Scientist: The surface this binder covers is a mostly helical patch of bacterial 50S ribosomal protein L7/L12, where exposed hydrophobic side chains lie among lysines and an arginine. The binder is a 72-residue miniprotein.

Target sequence: MGEKSTPATATEDKKFDVILDNYGSNKINVIKEIRSILGLGLKEAKSFVESTPKMIKSSISSIEAEEIKSKFNSLGAGVSIK

Starting binder: MSEEERRSYIELIEQALNESPDIFIDFLEWVAREEPDEELMDRIIRLLRRRGHEELIEPAERLKEIVRRLRQ

The predicted pose of the binder on its target:
Amino acid sequence: MGEKSTPATATEDKKFDVILDNYGSNKINVIKEIRSILGLGLKEAKSFVESTPKMIKSSISSIEAEEIKSKFNSLGAGVSIK
Amino acid sequence: MSEEERRSYIELIEQALNESPDIFIDFLEWVAREEPDEELMDRIIRLLRRRGHEELIEPAERLKEIVRRLRQ
């Protein structure tokens, strides 16, 4: 029975929500990253970050969710995947 | 731009300045282009002089000139 028939990628369209819990100590870089991900203008991205906790993305893959979390964690921000 | 908004941007500009000259210039350019406000630029240039950041004044003056040209 091949190991191929059980790869997590084949059985799991599990969808995840990624929440920015707080912007941490590096607010500017968090604003910049929110702008990059969401395509917001400066004013909107600043408002987003100041309104934490707030959902960054919903119904995305585990891989994408972990990438987003890793990026924000490297900036000192708190992120939850749910 | 309101006085409250101006103060809020100045706080972020100060954070950028504390991180590095490159982060400061990048963020100042972003603000200048998306929220052009000549008074804000004047206050930032005064801030640079007060804090002794002489090397950043010329780039900031250049961004102020862009702001002046963007005004309608």

How do they meet?

Colleague: All structures and binding effects here are computed; none of these binders has been made or measured. On binder helix 1, Y9 and L12 cover target I28, I31 and L42 between them, joined by F27, W30 and V31 on helix 2. Around this core, binder E5, D26 and E34 form salt bridges with target K43, K32 and R35, respectively.

Scientist: Binder S8 hydrogen-bonds to target K46, and loop residue E35 grazes target L42 and K43. Does S8A/E35K make the binder less effective?

Colleague: Yes, far less effective in the prediction, with no reliable bound arrangement. Alanine cannot keep the hydrogen bond, and lysine may repel target K43, so either could be responsible.

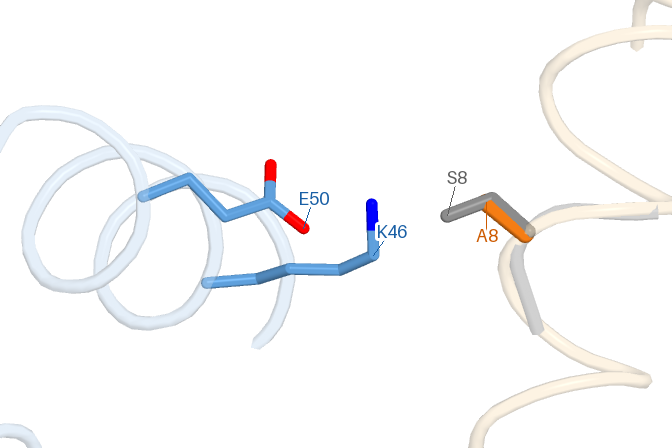
S8A laid onto the earlier pose near target K46 and E50, with the old side chain gray, the new one orange and target residues blue. Only one of the repeated predictions is pictured each time, with dashes for its possible hydrogen bonds; a bond that most other predictions lack is treated as absent in the text.

Scientist: Binder Q15, on helix 1, brushes target K27 and I28, while D26 pairs with target K32. Does Q15I/D26P leave binding better or worse than the starting design's?

Colleague: Far worse, as modelled, and the binder's placement is uncertain. Proline removes the salt bridge and probably distorts helix 2, which obscures any effect of the isoleucine.

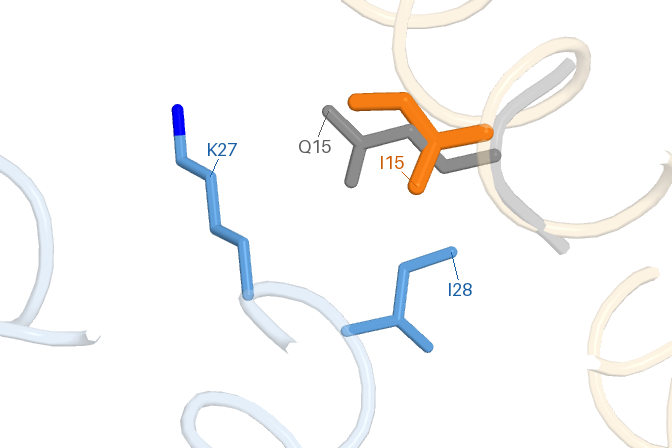
Q15I laid onto the earlier pose, beside target K27 and I28.

Scientist: Q15W/F27E changes that glutamine along with F27, which rests against target I28 and L42. Does this variant bind more tightly or more loosely?

Colleague: Much more loosely, by prediction, without a convincing complex. Putting a carboxylate against hydrophobic side chains is probably costly, though the bulky tryptophan may contribute.

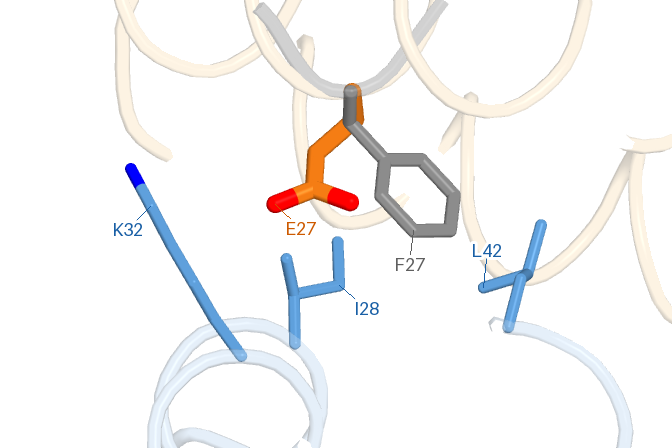
F27E superimposed on the earlier pose, with target I28, K32 and L42.

Scientist: Binder L12 nestles among target K27, I28, I31 and K46. Does L12P/F27L, which also replaces the ring against target I28 and L42, weaken binding?

Colleague: Yes, predicted binding falls sharply, and no clear arrangement emerges. Proline lacks the backbone hydrogen that a helix uses, and leucine may fill the ring's space poorly.

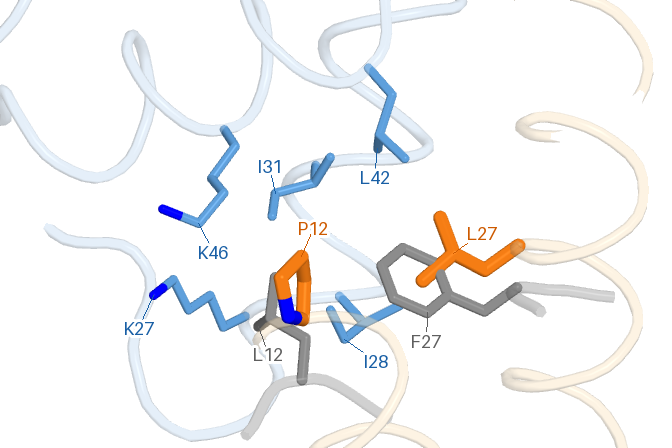
L12P/F27L with target K27, I28, I31, L42 and K46.

Scientist: Q15E/L28V alters the glutamine near target K27 and I28, plus binder L28, a helix 2 residue with no lasting target contact. Better or worse?

Colleague: Far worse in the calculation, leaving no trustworthy pose. The contacts don't explain it, although valine's low helix preference might unsettle the binder itself.

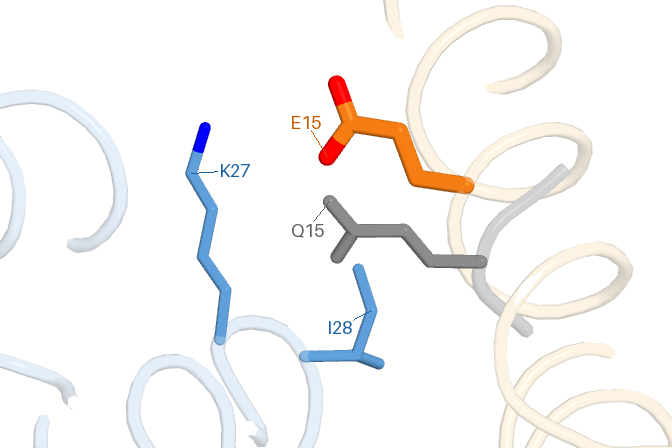
Q15E beside target K27 and I28.

Scientist: On helix 1, E5 pairs with target K43, and E19 skims target N26 and N29. Does E5F/E19S bind more tightly or more loosely?

Colleague: More loosely, according to the prediction. F5 lies against target K43, while S19 makes no persistent contact. A ring against lysine may be a poor exchange for a salt bridge, but the two substitutions aren't separated.

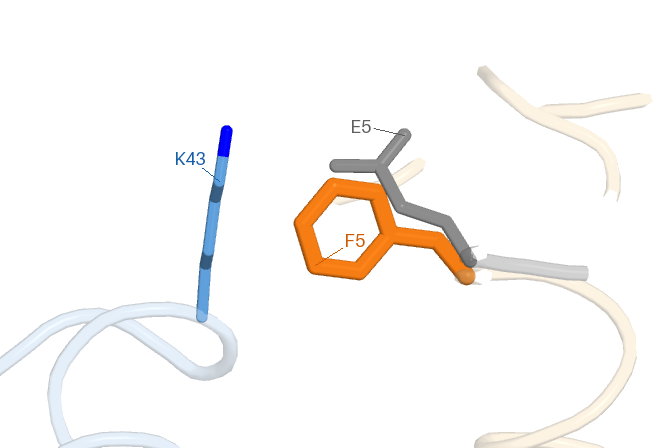
E5F beside target K43.

Scientist: Q15A/E35P replaces two lightly engaged residues, one by target K27 and I28, the other by target L42 and K43. Is the binder less effective?

Colleague: Yes, it is expected to be far less effective, and it cannot be placed reliably. Such faint contacts hardly account for that; perhaps proline forces the loop into an unsuitable shape.

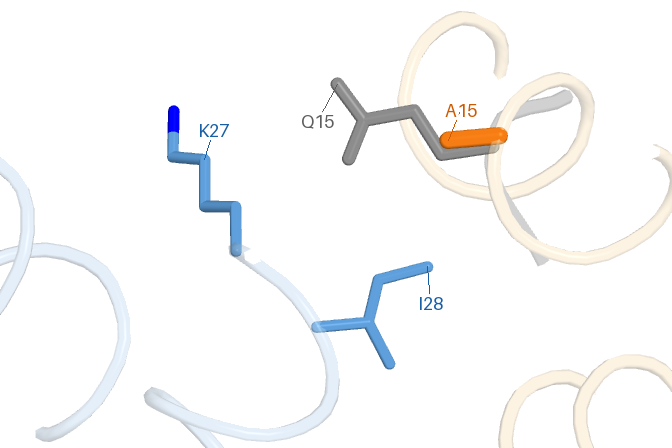
Q15A laid onto the earlier pose, near target K27 and I28.

Scientist: Binder Y9 leans on target L42 and K46, and E19 borders target N26 and N29. Tell me whether Y9R/E19M leaves binding better or worse.

Colleague: Far worse, as computed, with no settled pose. Arginine removes an aromatic surface and brings positive charge near target K46, a plausible penalty. Methionine's share is unknown.

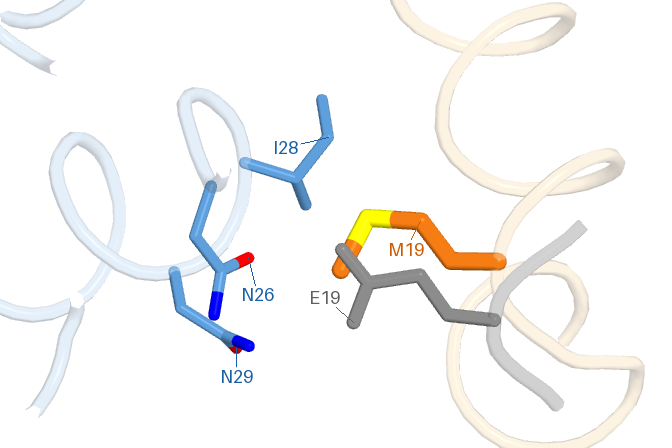
E19M with target N26, I28 and N29.

Scientist: Binder E34 pairs with target R35, and both touches target L42 and hydrogen-bonds to its backbone. Is binding tighter or looser with Y9F/E34A, which also changes the ring on target L42 and K46?

Colleague: Much looser in the prediction, and the complex is poorly defined. Losing the glutamate's polar interactions seems the larger change, though the missing tyrosine hydroxyl could matter too.

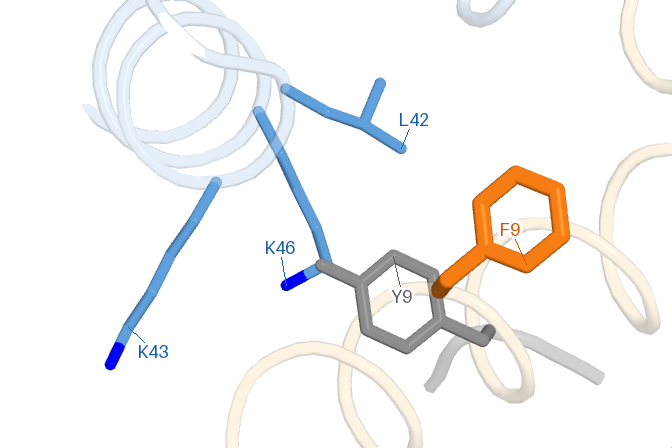
Y9F with target L42, K43 and K46.

Scientist: Binder A16, on helix 1, just reaches target I28, and Q15 grazes target K27 and I28. Does Q15R/A16S render the binder less effective?

Colleague: Yes, modelled binding is far weaker, with no dependable placement. Arginine may repel target K27, and serine puts a polar group by a hydrophobic one. The starting design is still the current lead.

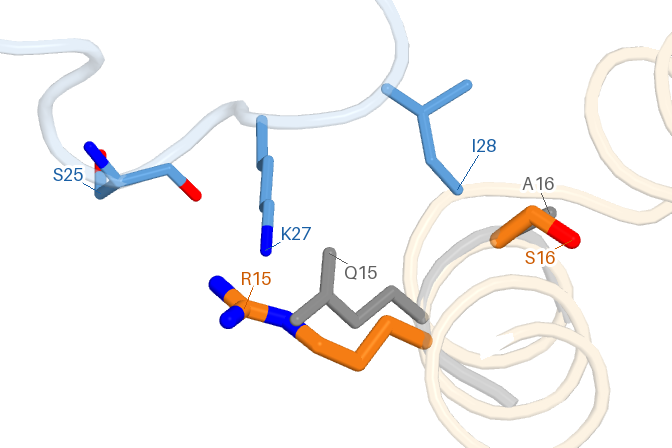
Q15R/A16S superimposed on the earlier pose, with target S25, K27 and I28.

Scientist: Binder E19 only skims target N26 and N29, and I23, on helix 2, brushes target N29. Does E19R/I23L leave binding better or worse?

Colleague: Far better, by prediction. R19 lies along target N26 and hydrogen-bonds to it, and L23 meets target I28 and N29, although binder L12 loses contact with target I31. Arginine's reach and leucine's different branching probably fit this edge more closely, but neither can take sole credit. Both carry forward in the current lead.

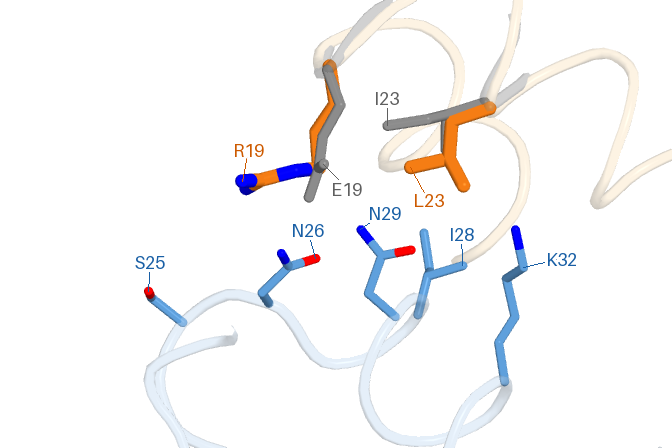
E19R/I23L with target S25, N26, I28, N29 and K32.

Scientist: Binder W30 spans target I31, K32, R35 and L42, and E34 holds target R35 and L42. Does W30D/E34W bind more tightly or more loosely than the current lead?

Colleague: Far more loosely, as modelled, with no credible pose. Aspartate gives up broad packing, and tryptophan gives up the salt bridge. The aromatic and the acid apparently cannot trade places.

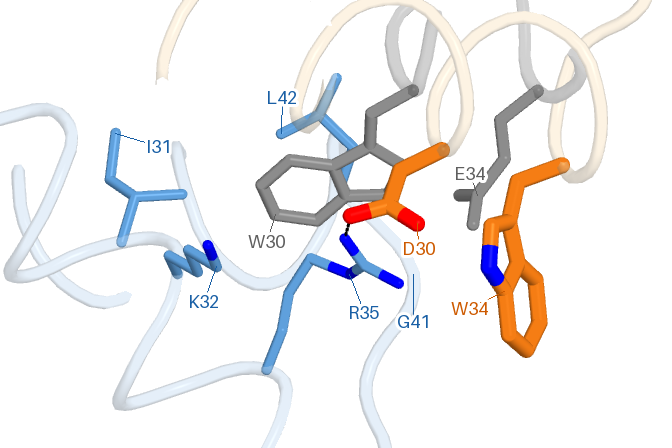
W30D/E34W with target I31, K32, R35, G41 and L42.

Scientist: S8A/A16V changes the serine bonded to target K46 and the alanine beside target I28. Does it make the binder less effective?

Colleague: Yes, far less in the calculation, and its position is unresolved. Both variants containing S8A fare badly, suggesting the hydrogen bond matters, but valine could also crowd the interface or weaken the helix.

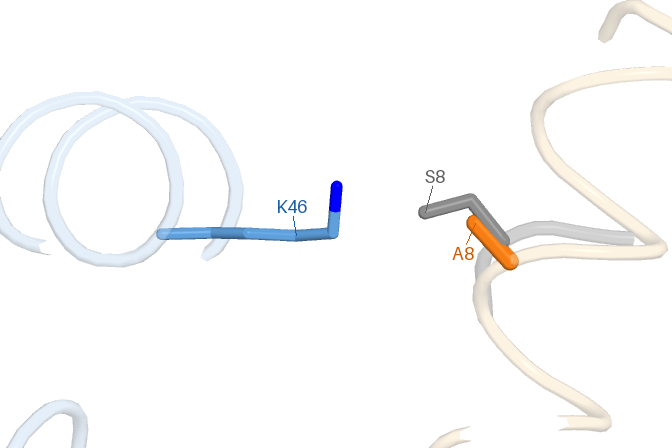
S8A laid onto the earlier pose, beside target K46.

Scientist: D26P/E35L replaces the partner of target K32 and the loop residue near target L42 and K43. Better or worse than the current lead?

Colleague: Predicted binding is far worse, with no well-defined complex. As in the other D26P variant, a disturbed helix and lost charge pair are likely causes, so this says little about leucine in the loop.

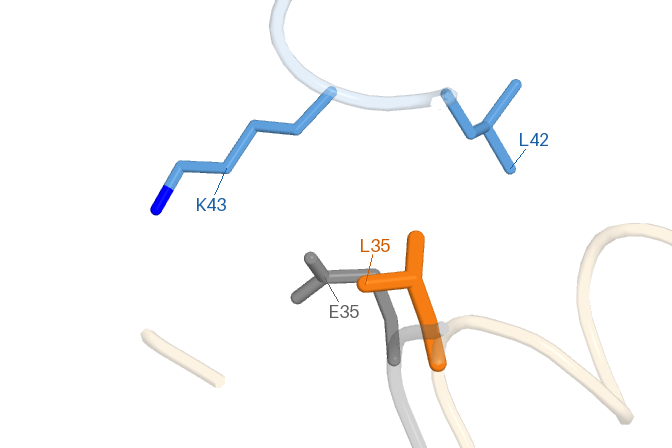
E35L beside target L42 and K43.

Scientist: Binder L12 now sits against target K27, I28 and K46, while E34 still engages target R35 and L42. Is L12A/E34R tighter or looser?

Colleague: Much looser, as computed, and no new contacts can be trusted. Alanine probably leaves a hollow in the core, while arginine would face the like charge of target R35.

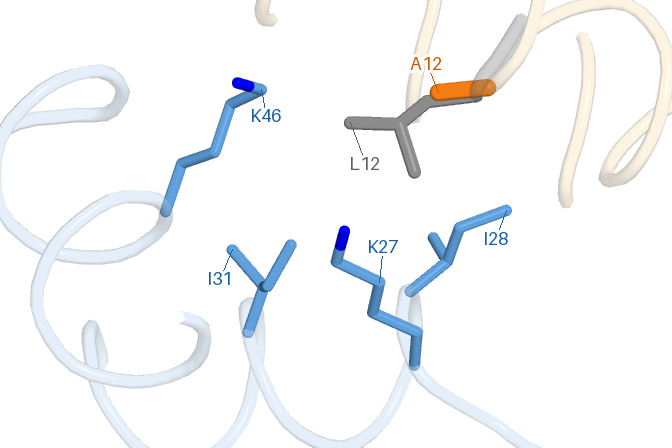
L12A superimposed on the earlier pose, with target K27, I28, I31 and K46.

Scientist: Binder Y9 covers target L42 and K46, and W30 covers target I31, K32, R35 and L42. Does Y9W/W30M render the binder less effective?

Colleague: No, it is predicted to be more effective. W9 keeps the tyrosine's contacts and adds target K43, which binder E35 now also lies against. M30 retains only target K32 and R35. The larger ring at position 9 may offset that loss, or flexible methionine may let the helices settle differently. Both substitutions join the current lead.

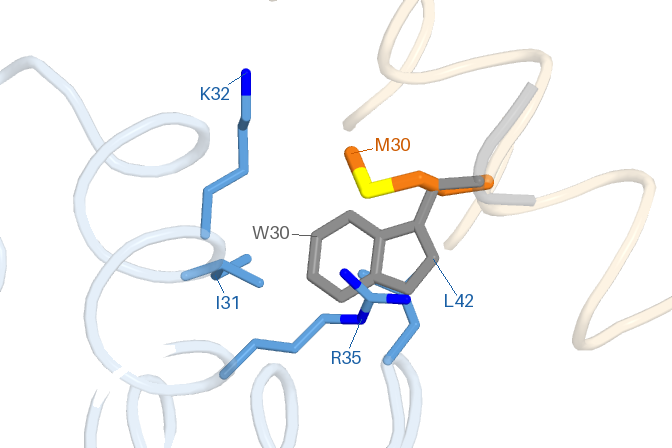
W30M with target I31, K32, R35 and L42.

Scientist: Binder Q15 now grazes only target K27, and R71, on helix 4, has no sustained target contact. Does Q15M/R71L leave binding better or worse?

Colleague: Better in the prediction, and both are kept. M15 rests against target K27 and I28, while L71 still makes no lasting contact. Methionine plausibly suits the isoleucine and the lysine's hydrocarbon stem, though an indirect effect of R71L remains possible. The earlier substitutions at position 15, including hydrophobic ones, all had partners that could have masked a benefit.

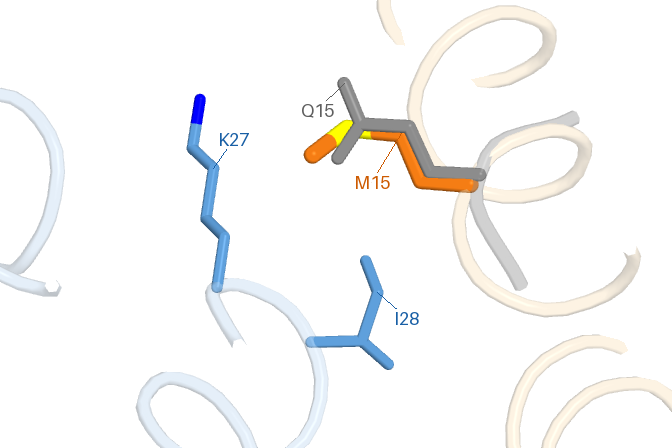
Q15M beside target K27 and I28.

Scientist: Binder F27 contacts target I28 and L42, and M30 contacts target K32 and R35. Does F27Y/M30F bind more tightly or more loosely than the current lead?

Colleague: Far more loosely, as modelled, without a reliable arrangement. Tyrosine may bury a hydroxyl with no partner. Position 30 has already accommodated tryptophan, so size alone is a weak explanation there, though phenylalanine might fit poorly now that W9 is present.

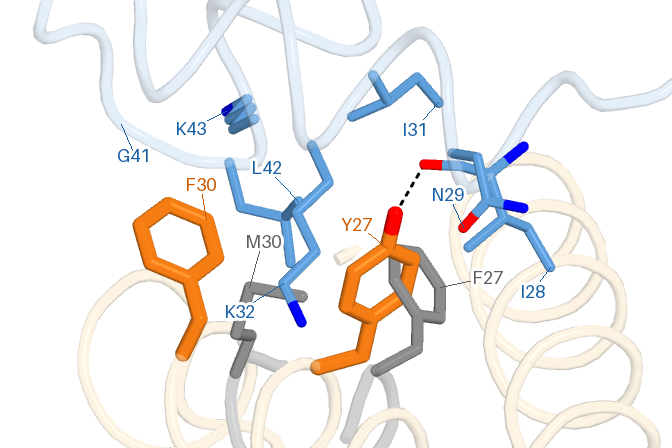
F27Y/M30F with target I28, N29, I31, K32, G41, L42 and K43.

Scientist: Which design is best overall?

Colleague: The one carrying Y9W/Q15M/E19R/I23L/W30M/R71L. It is predicted to bind far better than the start, and its interface is modelled with confidence. In it, R19 also hydrogen-bonds to the backbone of target S25, A16 and L23 lie against target I28, and L12 again reaches target I31.

Final binder: MSEEERRSWIELIEMALNRSPDLFIDFLEMVAREEPDEELMDRIIRLLRRRGHEELIEPAERLKEIVRRLLQ

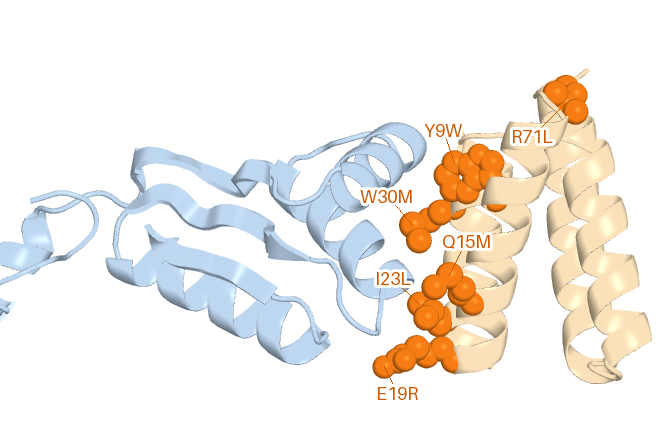
The whole final complex, with the target pale blue, the binder pale orange and side chains that differ from the start as orange spheres.

Scientist: What does this target want from a binder?

Colleague: The predictions favor two intact helices that cover target I28 and L42 with nonpolar side chains. On the binder, that means a large aromatic at 9, leucines at 12 and 23, methionine at 15, a small residue at 16, phenylalanine at 27 and valine at 31. Methionine serves at 30 when paired with W9.

Around that core, they favor acids at binder positions 5, 26 and 34 facing target K43, K32 and R35, and a hydrogen-bond partner at 8 for target K46. Although the patch is positively charged, a long donor such as arginine suits binder position 19, where it reaches the neutral target S25 and N26.

They disfavor variants that put proline in the contact helices, add charge or polarity to the core, or place positive side chains beside the target's lysines and arginine. Because the substitutions all come in pairs, each single-position preference remains an inference.